Fitting a Nanobody to a Barstar Domain

How does a protein grip a helix whose surface mixes small hydrocarbon side chains with charged and polar ones? The greasy patches need covering, while any polar group stripped of water needs a new partner. This site, a helix and a neighbouring strand on a barstar (barnase inhibitor) domain-containing protein from Actinomycetes, poses that problem.

The target sequence: MSAQTRWAVRAIYDQVAAPDWAAPNLDGLADVLRDLSWLPEHPALITLPDLSGLPAEDRAALLHVLATAVNESIDSPRPVRIHGHDHG

The starting nanobody: EVQLVESGGGLVQPGGSLTLSCAASGFTISNYYLAWYRQAPGKKRELVAGIDTAGTPAYMDSVKGRFTISRDNAKNSVYLQMNSLRAEDTAVYYCAALNFIEYGEPNYWGQGTLVTVSS

A model of the two together, with the target as the first chain:
């Protein structure tokens, strides 16, 4: 896994206050987003970091993880919401 | 009116093939992450395959090597080629367009097409 991909995972971890046991990889990200039990019962709003520097396969895999998290959390007390990587 | 409309589902024997199509109208898919989800009776909906704006695909492990997702921005459509079908692939398949660009932009979901894999 590329350093850029690890950075992107870490940038998302910072936004959800991921615990120290969270592995800095895509499997760890999936596990963290499935849990979120350390956060208050509100939507978890994640701003997508800039992914333009990621290898294409890693970007696709990361987006796949995020798309899964959005879908699985629909009925959760902490629905995951993703916002784009640029903010006006 | 904005719509995603799936087609191509049906009954097929194990080992067979189907091509699912999803046509978008009322919006342009170019800036969307496109995905196929499926839901079998009594199970939660799961992401089968996705394809980003650059055309890079990702797959759930159980379908890798058997399914191929593709997009055709000129036809405003996304496709799922399903080969070597198994009974566990039986589900309603849904097309989705997810906008990861800016908060407040909607995501879109299709109504689903049934795929039944049965001997």
């Amino acid at each position: 896994m590329s350093a850029q991909t690890r950075w992107a995972v870490r940038a998302i971890y910072d936004q959800v206050a991921a615990p120290d046991w969270a592995a800095p990889n895509l499997d760890g990200l999936a596990d963290v987003l499935r849990d979120l039990s350390w956060l208050p019962e509100h939507p978890a709003l994640i701003t997508l970091p800039d992914l333009s520097g990621l290898p294409a396969e890693d970007r696709a895999a990361l987006l796949h993880v995020l798309a899964t998290a959005v879908n699985e959390s629909i009925d959760s007390p902490r629905p995951v919401r993703i916002h784009g990587h640029d903010h006006g | 009116e904005v719509q995603l409309v799936e087609s191509g589902g049906g009954l097929v024997q194990p080992g067979g093939s189907l091509t699912l199509s999803c046509a978008a109208s009322g919006f342009t898919i170019s800036n969307y992450y496109l995905a196929w989800y499926r839901q079998a009776p009594g199970k939660k909906r799961e992401l089968v395959a996705g394809i980003d704006t650059a055309g890079t695909p990702a797959y759930m492990d159980s379908v890798k090597g058997r399914f191929t997702i593709s997009r055709d921005n000129a036809k405003n459509s996304v496709y799922l080629q399903m080969n070597s079908l198994r009974a566990e692939d039986t589900a309603v398949y849904y097309c989705a367009a997810l906008n990861f660009i800016e908060y407040g932009e909607p995501n879109y979901w299709g109504q689903g097409t049934l795929v039944t894999v049965s001997s």

All structures and outcomes here are computed predictions, and none has been tested in the laboratory. Numbering runs sequentially along each chain and follows no antibody scheme.

At the start, the binder's framework and all three of its CDR loops meet the target helix between Ala56 and Asn71, and CDR3 also reaches the strand. Each design mutates the reference, meaning the best nanobody so far.

Binder Ala58, in CDR2, rests against target Ala60 and His64. What does Ala58 to Leu do?

Result: The mutation is predicted to destabilize the complex greatly, and the binder cannot be placed reliably. Leucine's branched hydrocarbon may fit poorly against this part of the helix.

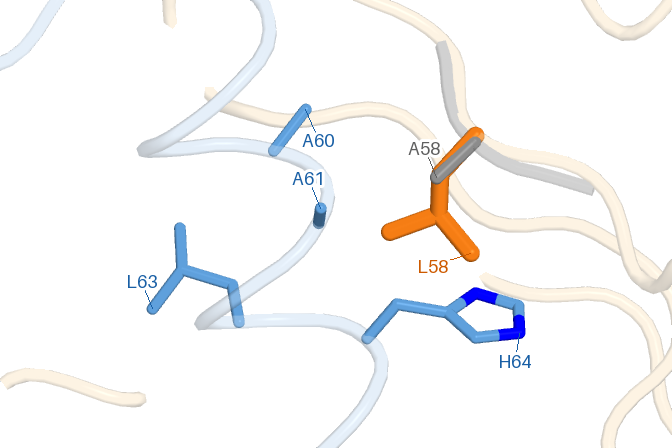
Ala58 to Leu, laid onto the earlier pose, with the old side chain gray, the new one orange, and target Ala60, Ala61, Leu63 and His64 blue. Throughout, dashed lines are the polar contacts of just the one model drawn; the description keeps to bonds found in a majority of the models.

What about Ala58 to Asn, together with Ala54 to Leu at a CDR2 position that only grazes target Arg59?

Result: This design is expected to be a stronger binder and becomes the reference. Leu54 lies against Arg59, while Asn58 keeps alanine's contacts and adds a hydrogen bond to target His64. Either gain could be responsible.

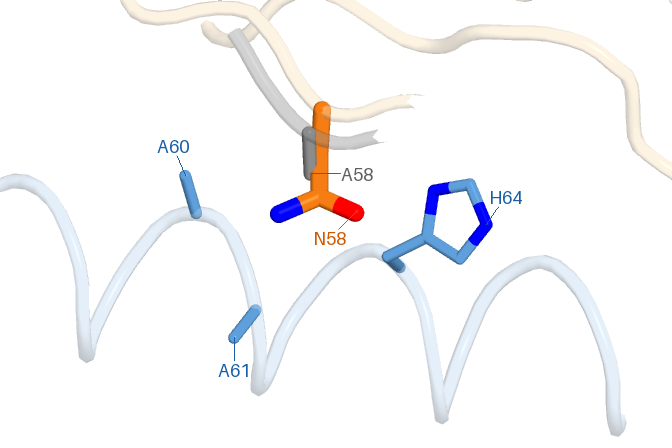
Ala58 to Asn beside target Ala60, Ala61 and His64.

In CDR3, Phe100 nestles among target Leu63, Ala67 and Ile82, its backbone hydrogen-bonded to that of target Gly84. What if Phe100 to Trp accompanies Asn58 to Leu, which replaces the partner of target His64?

Result: A much weaker binder is expected, with no dependable binding geometry. Leucine at 58 has already fared badly alone, so the tryptophan's share is unknown.

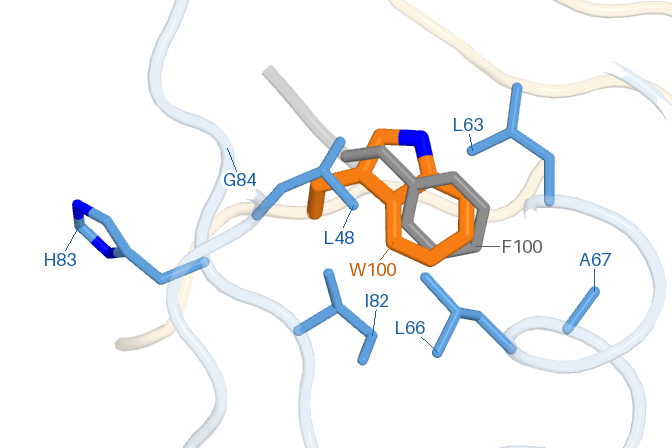
Phe100 to Trp among target residues including Leu63, Leu66, Ala67 and Ile82.

In CDR2, Gly50 brushes target His64, and Thr53 touches and hydrogen-bonds to target Asp86. How do Gly50 to Ala and Thr53 to Asn fare?

Result: The pair is predicted to destabilize the complex severely. Ala50 makes no lasting contact, and Asn53 bonds to target Arg59 instead. Binder Thr56 loses target Ala56, and binder Asn58 loses both target Ala60 and its bond to His64, suggesting that CDR2 sits less snugly.

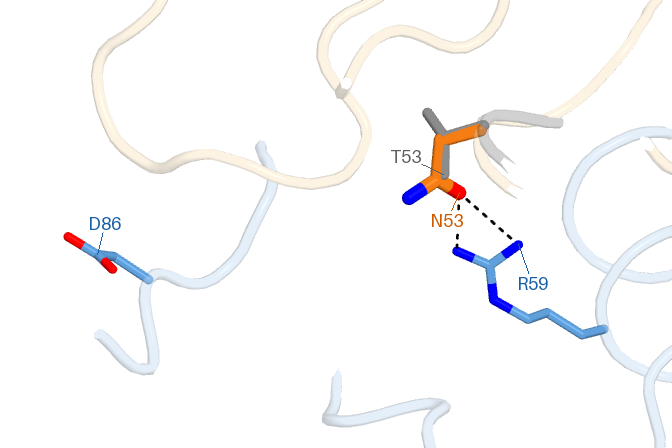
Thr53 to Asn with target Arg59 and Asp86.

Tyr33, in CDR1, covers target Leu63 and Ala67. What follows from Tyr33 to Trp?

Result: Predicted binding is far weaker, and no trustworthy arrangement of the two proteins emerges. The double ring may be too broad for the space tyrosine occupies.

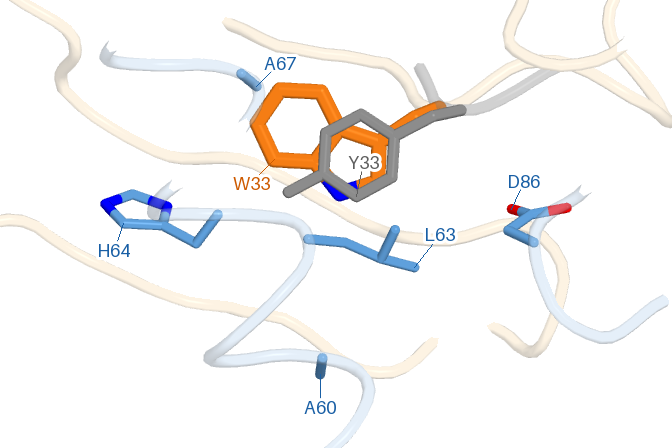
Tyr33 to Trp near target Ala60, Leu63, His64 and Ala67.

Binder Thr56, in CDR2, touches target Ala56 and Ala60 and hydrogen-bonds to target Arg59. What happens with Thr56 to Ile plus Phe100 to Ile, which replaces the ring between helix and strand?

Result: The computed complex is strongly destabilized, its geometry uncertain. Losing the hydroxyl at 56 or the flat ring at 100 could each be costly, and this design cannot separate them.

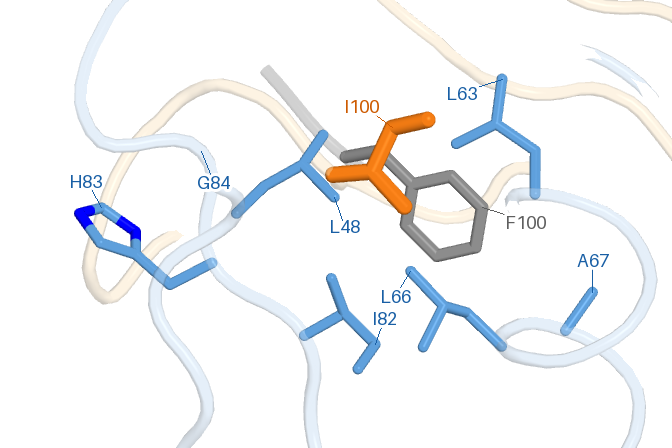
Phe100 to Ile with target residues including Leu63, Leu66, Ala67 and Ile82.

Gly104, in CDR3, has no persistent contact with the target. What comes of Gly104 to Asp?

Result: The mutation is predicted to stabilize the complex and joins Leu54 and Asn58 in the reference. Asp104 has no regular partner on the target either, so contacts do not explain the gain. Replacing a flexible glycine may steady the loop.

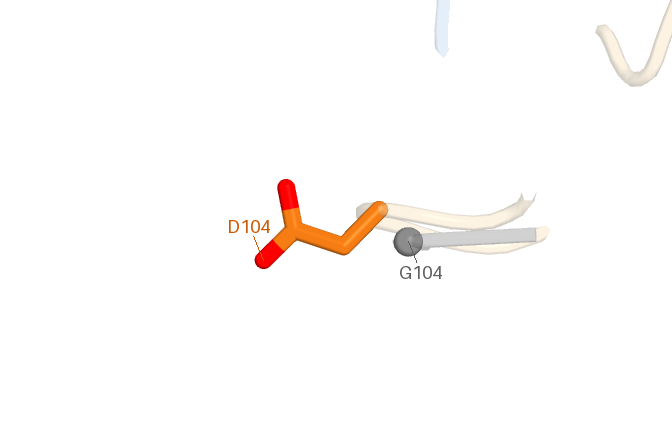
Gly104 to Asp, with no target residue close enough to be drawn.

Next door, binder Tyr103 leans on target His83. What is the effect of Tyr103 to Pro?

Result: Predicted stability is essentially unchanged, and the reference keeps tyrosine. Proline still meets His83, although binder Thr56 loses its bond to target Arg59. An aromatic ring appears dispensable here.

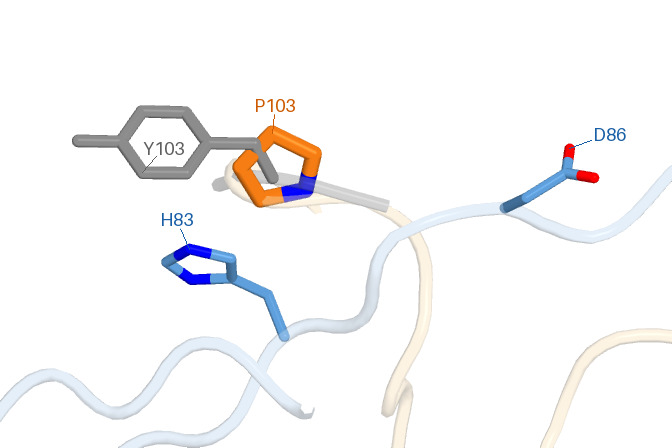
Tyr103 to Pro beside target His83 and Asp86.

Binder Asn99, also in CDR3, only skims target Ile82. How does Asn99 to Trp fare alongside Tyr103 to Thr, at the contact with target His83?

Result: This is expected to be a far weaker binder, and its position on the target is unresolved. Since position 103 tolerates proline, the bulky Trp99 is a plausible cause, but threonine is not cleared.

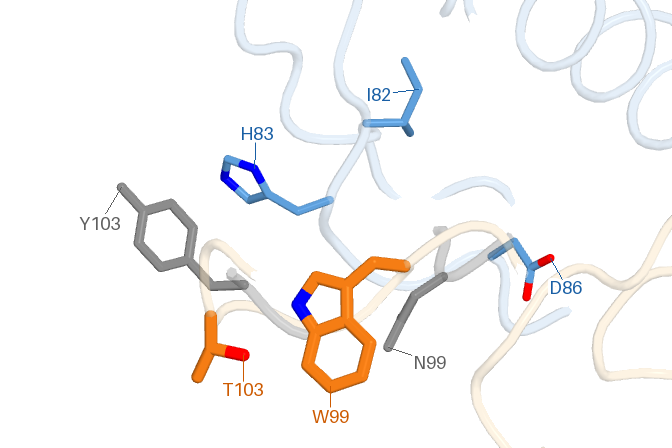
Tyr103 to Thr and Asn99 to Trp with target Ile82, His83 and Asp86.

Return to the binder ring over target Leu63 and Ala67. What would Tyr33 to Leu do?

Result: A large destabilization is predicted, and the binder shifts. Leu33 touches target Leu63 and His64. Framework Tyr37 trades target Ala67 and Asn71 for Thr68, and binder Arg45 loses its backbone bond to Asn71. With both larger and smaller replacements faring badly, tyrosine's particular shape seems to matter.

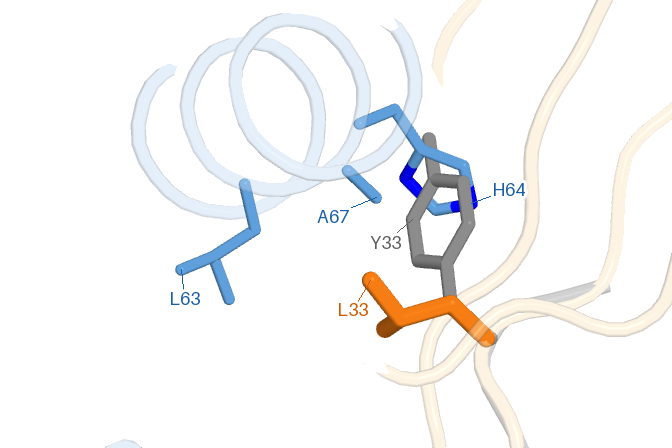
Tyr33 to Leu, with the old binder laid onto the new pose, near target Leu63, His64 and Ala67.

In the reference, Phe100 contacts target Leu63, Leu66, Ala67 and Ile82, while Tyr103 meets target His83. What do Phe100 to Tyr and Tyr103 to Trp do together?

Result: The design is expected to bind much more weakly. Trp103 takes over the hydrophobic patch, leaving Tyr100 with only Leu63 and no backbone bond to target Gly84. Binder Tyr33, Tyr37 and Leu98 lose contacts with target Ala67. Filling the patch from another position apparently disturbs the surrounding fit.

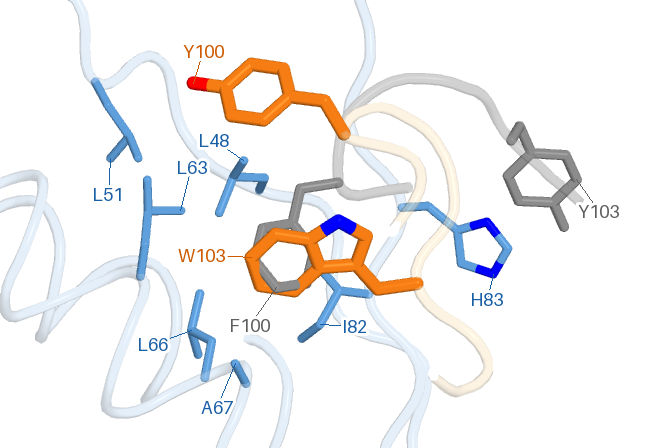
Phe100 to Tyr and Tyr103 to Trp among target residues including Leu63, Leu66, Ala67, Ile82 and His83.

Leu98, in CDR3, sits against target Ala67. How does the complex respond to Leu98 to Val?

Result: It is predicted to be sharply destabilized, with no credible placement of the binder. Valine is shorter and branches nearer the backbone, so it may fail to reach the small alanine.

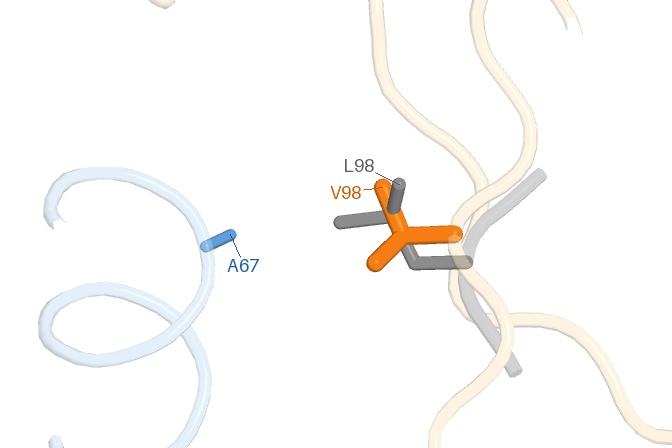
Leu98 to Val beside target Ala67.

Binder Leu54 lies along target Arg59, and binder Asn58 touches target Ala60 and bonds to His64. What about Leu54 to Gly with Asn58 to Arg?

Result: Modelled binding is much weaker. Gly54 lets go of Arg59, and Arg58 touches target Ala60, Ala61 and His64 without the hydrogen bond. Binder Ile101 also loses its backbone bond to target Gly84. Either mutation could account for the decline.

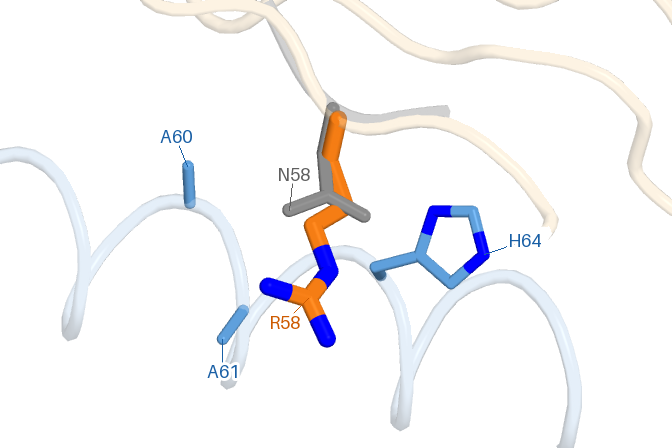
Asn58 to Arg with target Ala60, Ala61 and His64.

In CDR2, Asp52 touches target Leu63 and forms a salt bridge with target Arg59, to which binder Thr56 also hydrogen-bonds. What follows from Asp52 to Asn with Thr56 to Val?

Result: A far weaker binder is expected, with no convincing position on the target. Both mutations roughly preserve shape, but one removes a charge and the other a hydroxyl. Arg59 probably needs polar partners, though the two losses cannot be weighed separately.

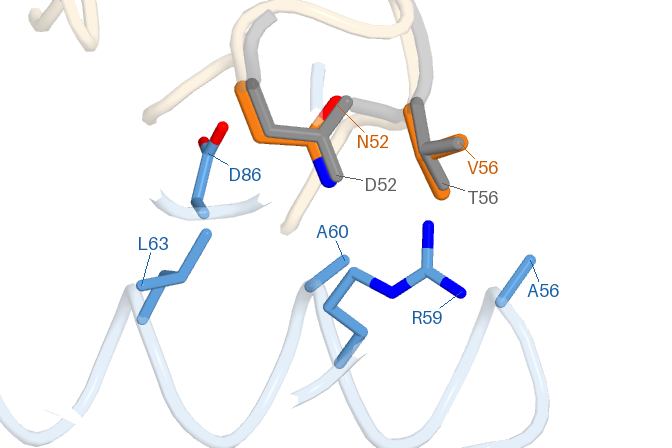
Thr56 to Val and Asp52 to Asn with target Ala56, Arg59, Ala60, Leu63 and Asp86.

What if Asn58 to Val is made alone, exchanging the amide bonded to target His64 for a hydrocarbon of similar size?

Result: The swap is predicted to destabilize the complex greatly. Val58 still touches target Ala60 and His64, but its side chain cannot hydrogen-bond. Binder Thr56 loses its bond to target Arg59, while binder Ile101 gains one to target His83. This suggests that asparagine contributes polarity as well as bulk.

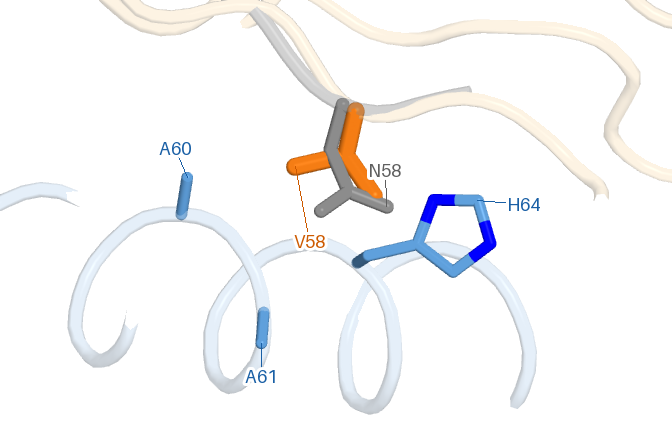
Asn58 to Val beside target Ala60, Ala61 and His64.

And what do Asn58 to Phe and Tyr103 to Phe do, at the positions facing target His64 and His83 respectively?

Result: The pair is predicted to destabilize the complex severely, and the binder moves. Phe58 lands on target Leu63 and Ala67, both of which binder Tyr33 loses, and Phe103 meets target Ala67, Val70 and Ile82. A new salt bridge from binder Lys44 to target Asp75 evidently does not compensate. The ring at 58 may not fit asparagine's place, although neither mutation is tested alone.

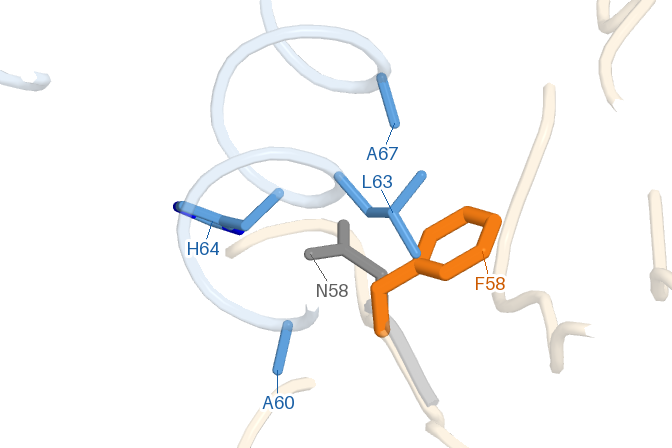
Asn58 to Phe, with the old binder laid onto the new pose, near target Ala60, Leu63, His64 and Ala67.

The best design overall carries Ala54 to Leu, Ala58 to Asn and Gly104 to Asp. It is expected to be a far stronger binder than the starting nanobody, and its interface is predicted with moderate confidence.

Its sequence: EVQLVESGGGLVQPGGSLTLSCAASGFTISNYYLAWYRQAPGKKRELVAGIDTLGTPNYMDSVKGRFTISRDNAKNSVYLQMNSLRAEDTAVYYCAALNFIEYDEPNYWGQGTLVTVSS

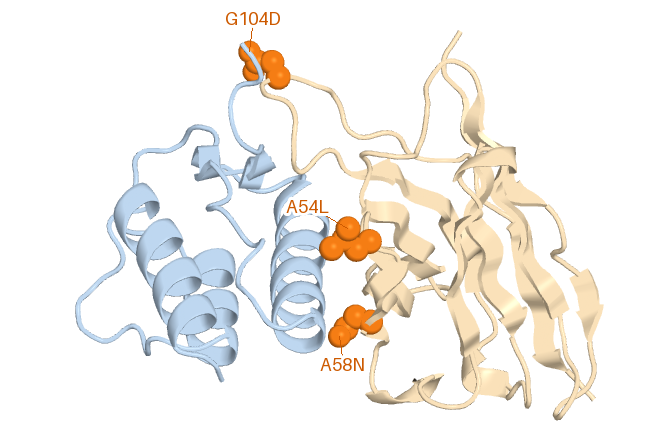
The whole final complex, with the target pale blue, the binder pale orange, and the side chains that differ from the start as orange spheres.

So what does this target want from a binder? Over the hydrophobic patch of target Leu63, Leu66, Ala67 and Ile82, the predictions favor the close fit of binder Tyr33, Leu98 and Phe100, although Phe100 is only ever mutated in company. The backbones of binder Phe100 and Ile101 bond to target Gly84, while framework Tyr37, Arg45 and Trp109 gather around target Asn71.

In CDR2, they favor a compact amide at 58 for target His64, and an acid at 52, a hydroxyl at 56 and leucine at 54 around target Arg59, though the evidence for those last three comes from paired mutations. In CDR3, position 103 accepts tyrosine or proline, and aspartate is preferred to glycine at 104. The predictions weigh against larger hydrocarbons at 58, resizing the side chain at 33, shortening the one at 98, and depriving target Arg59 or His64 of polar partners.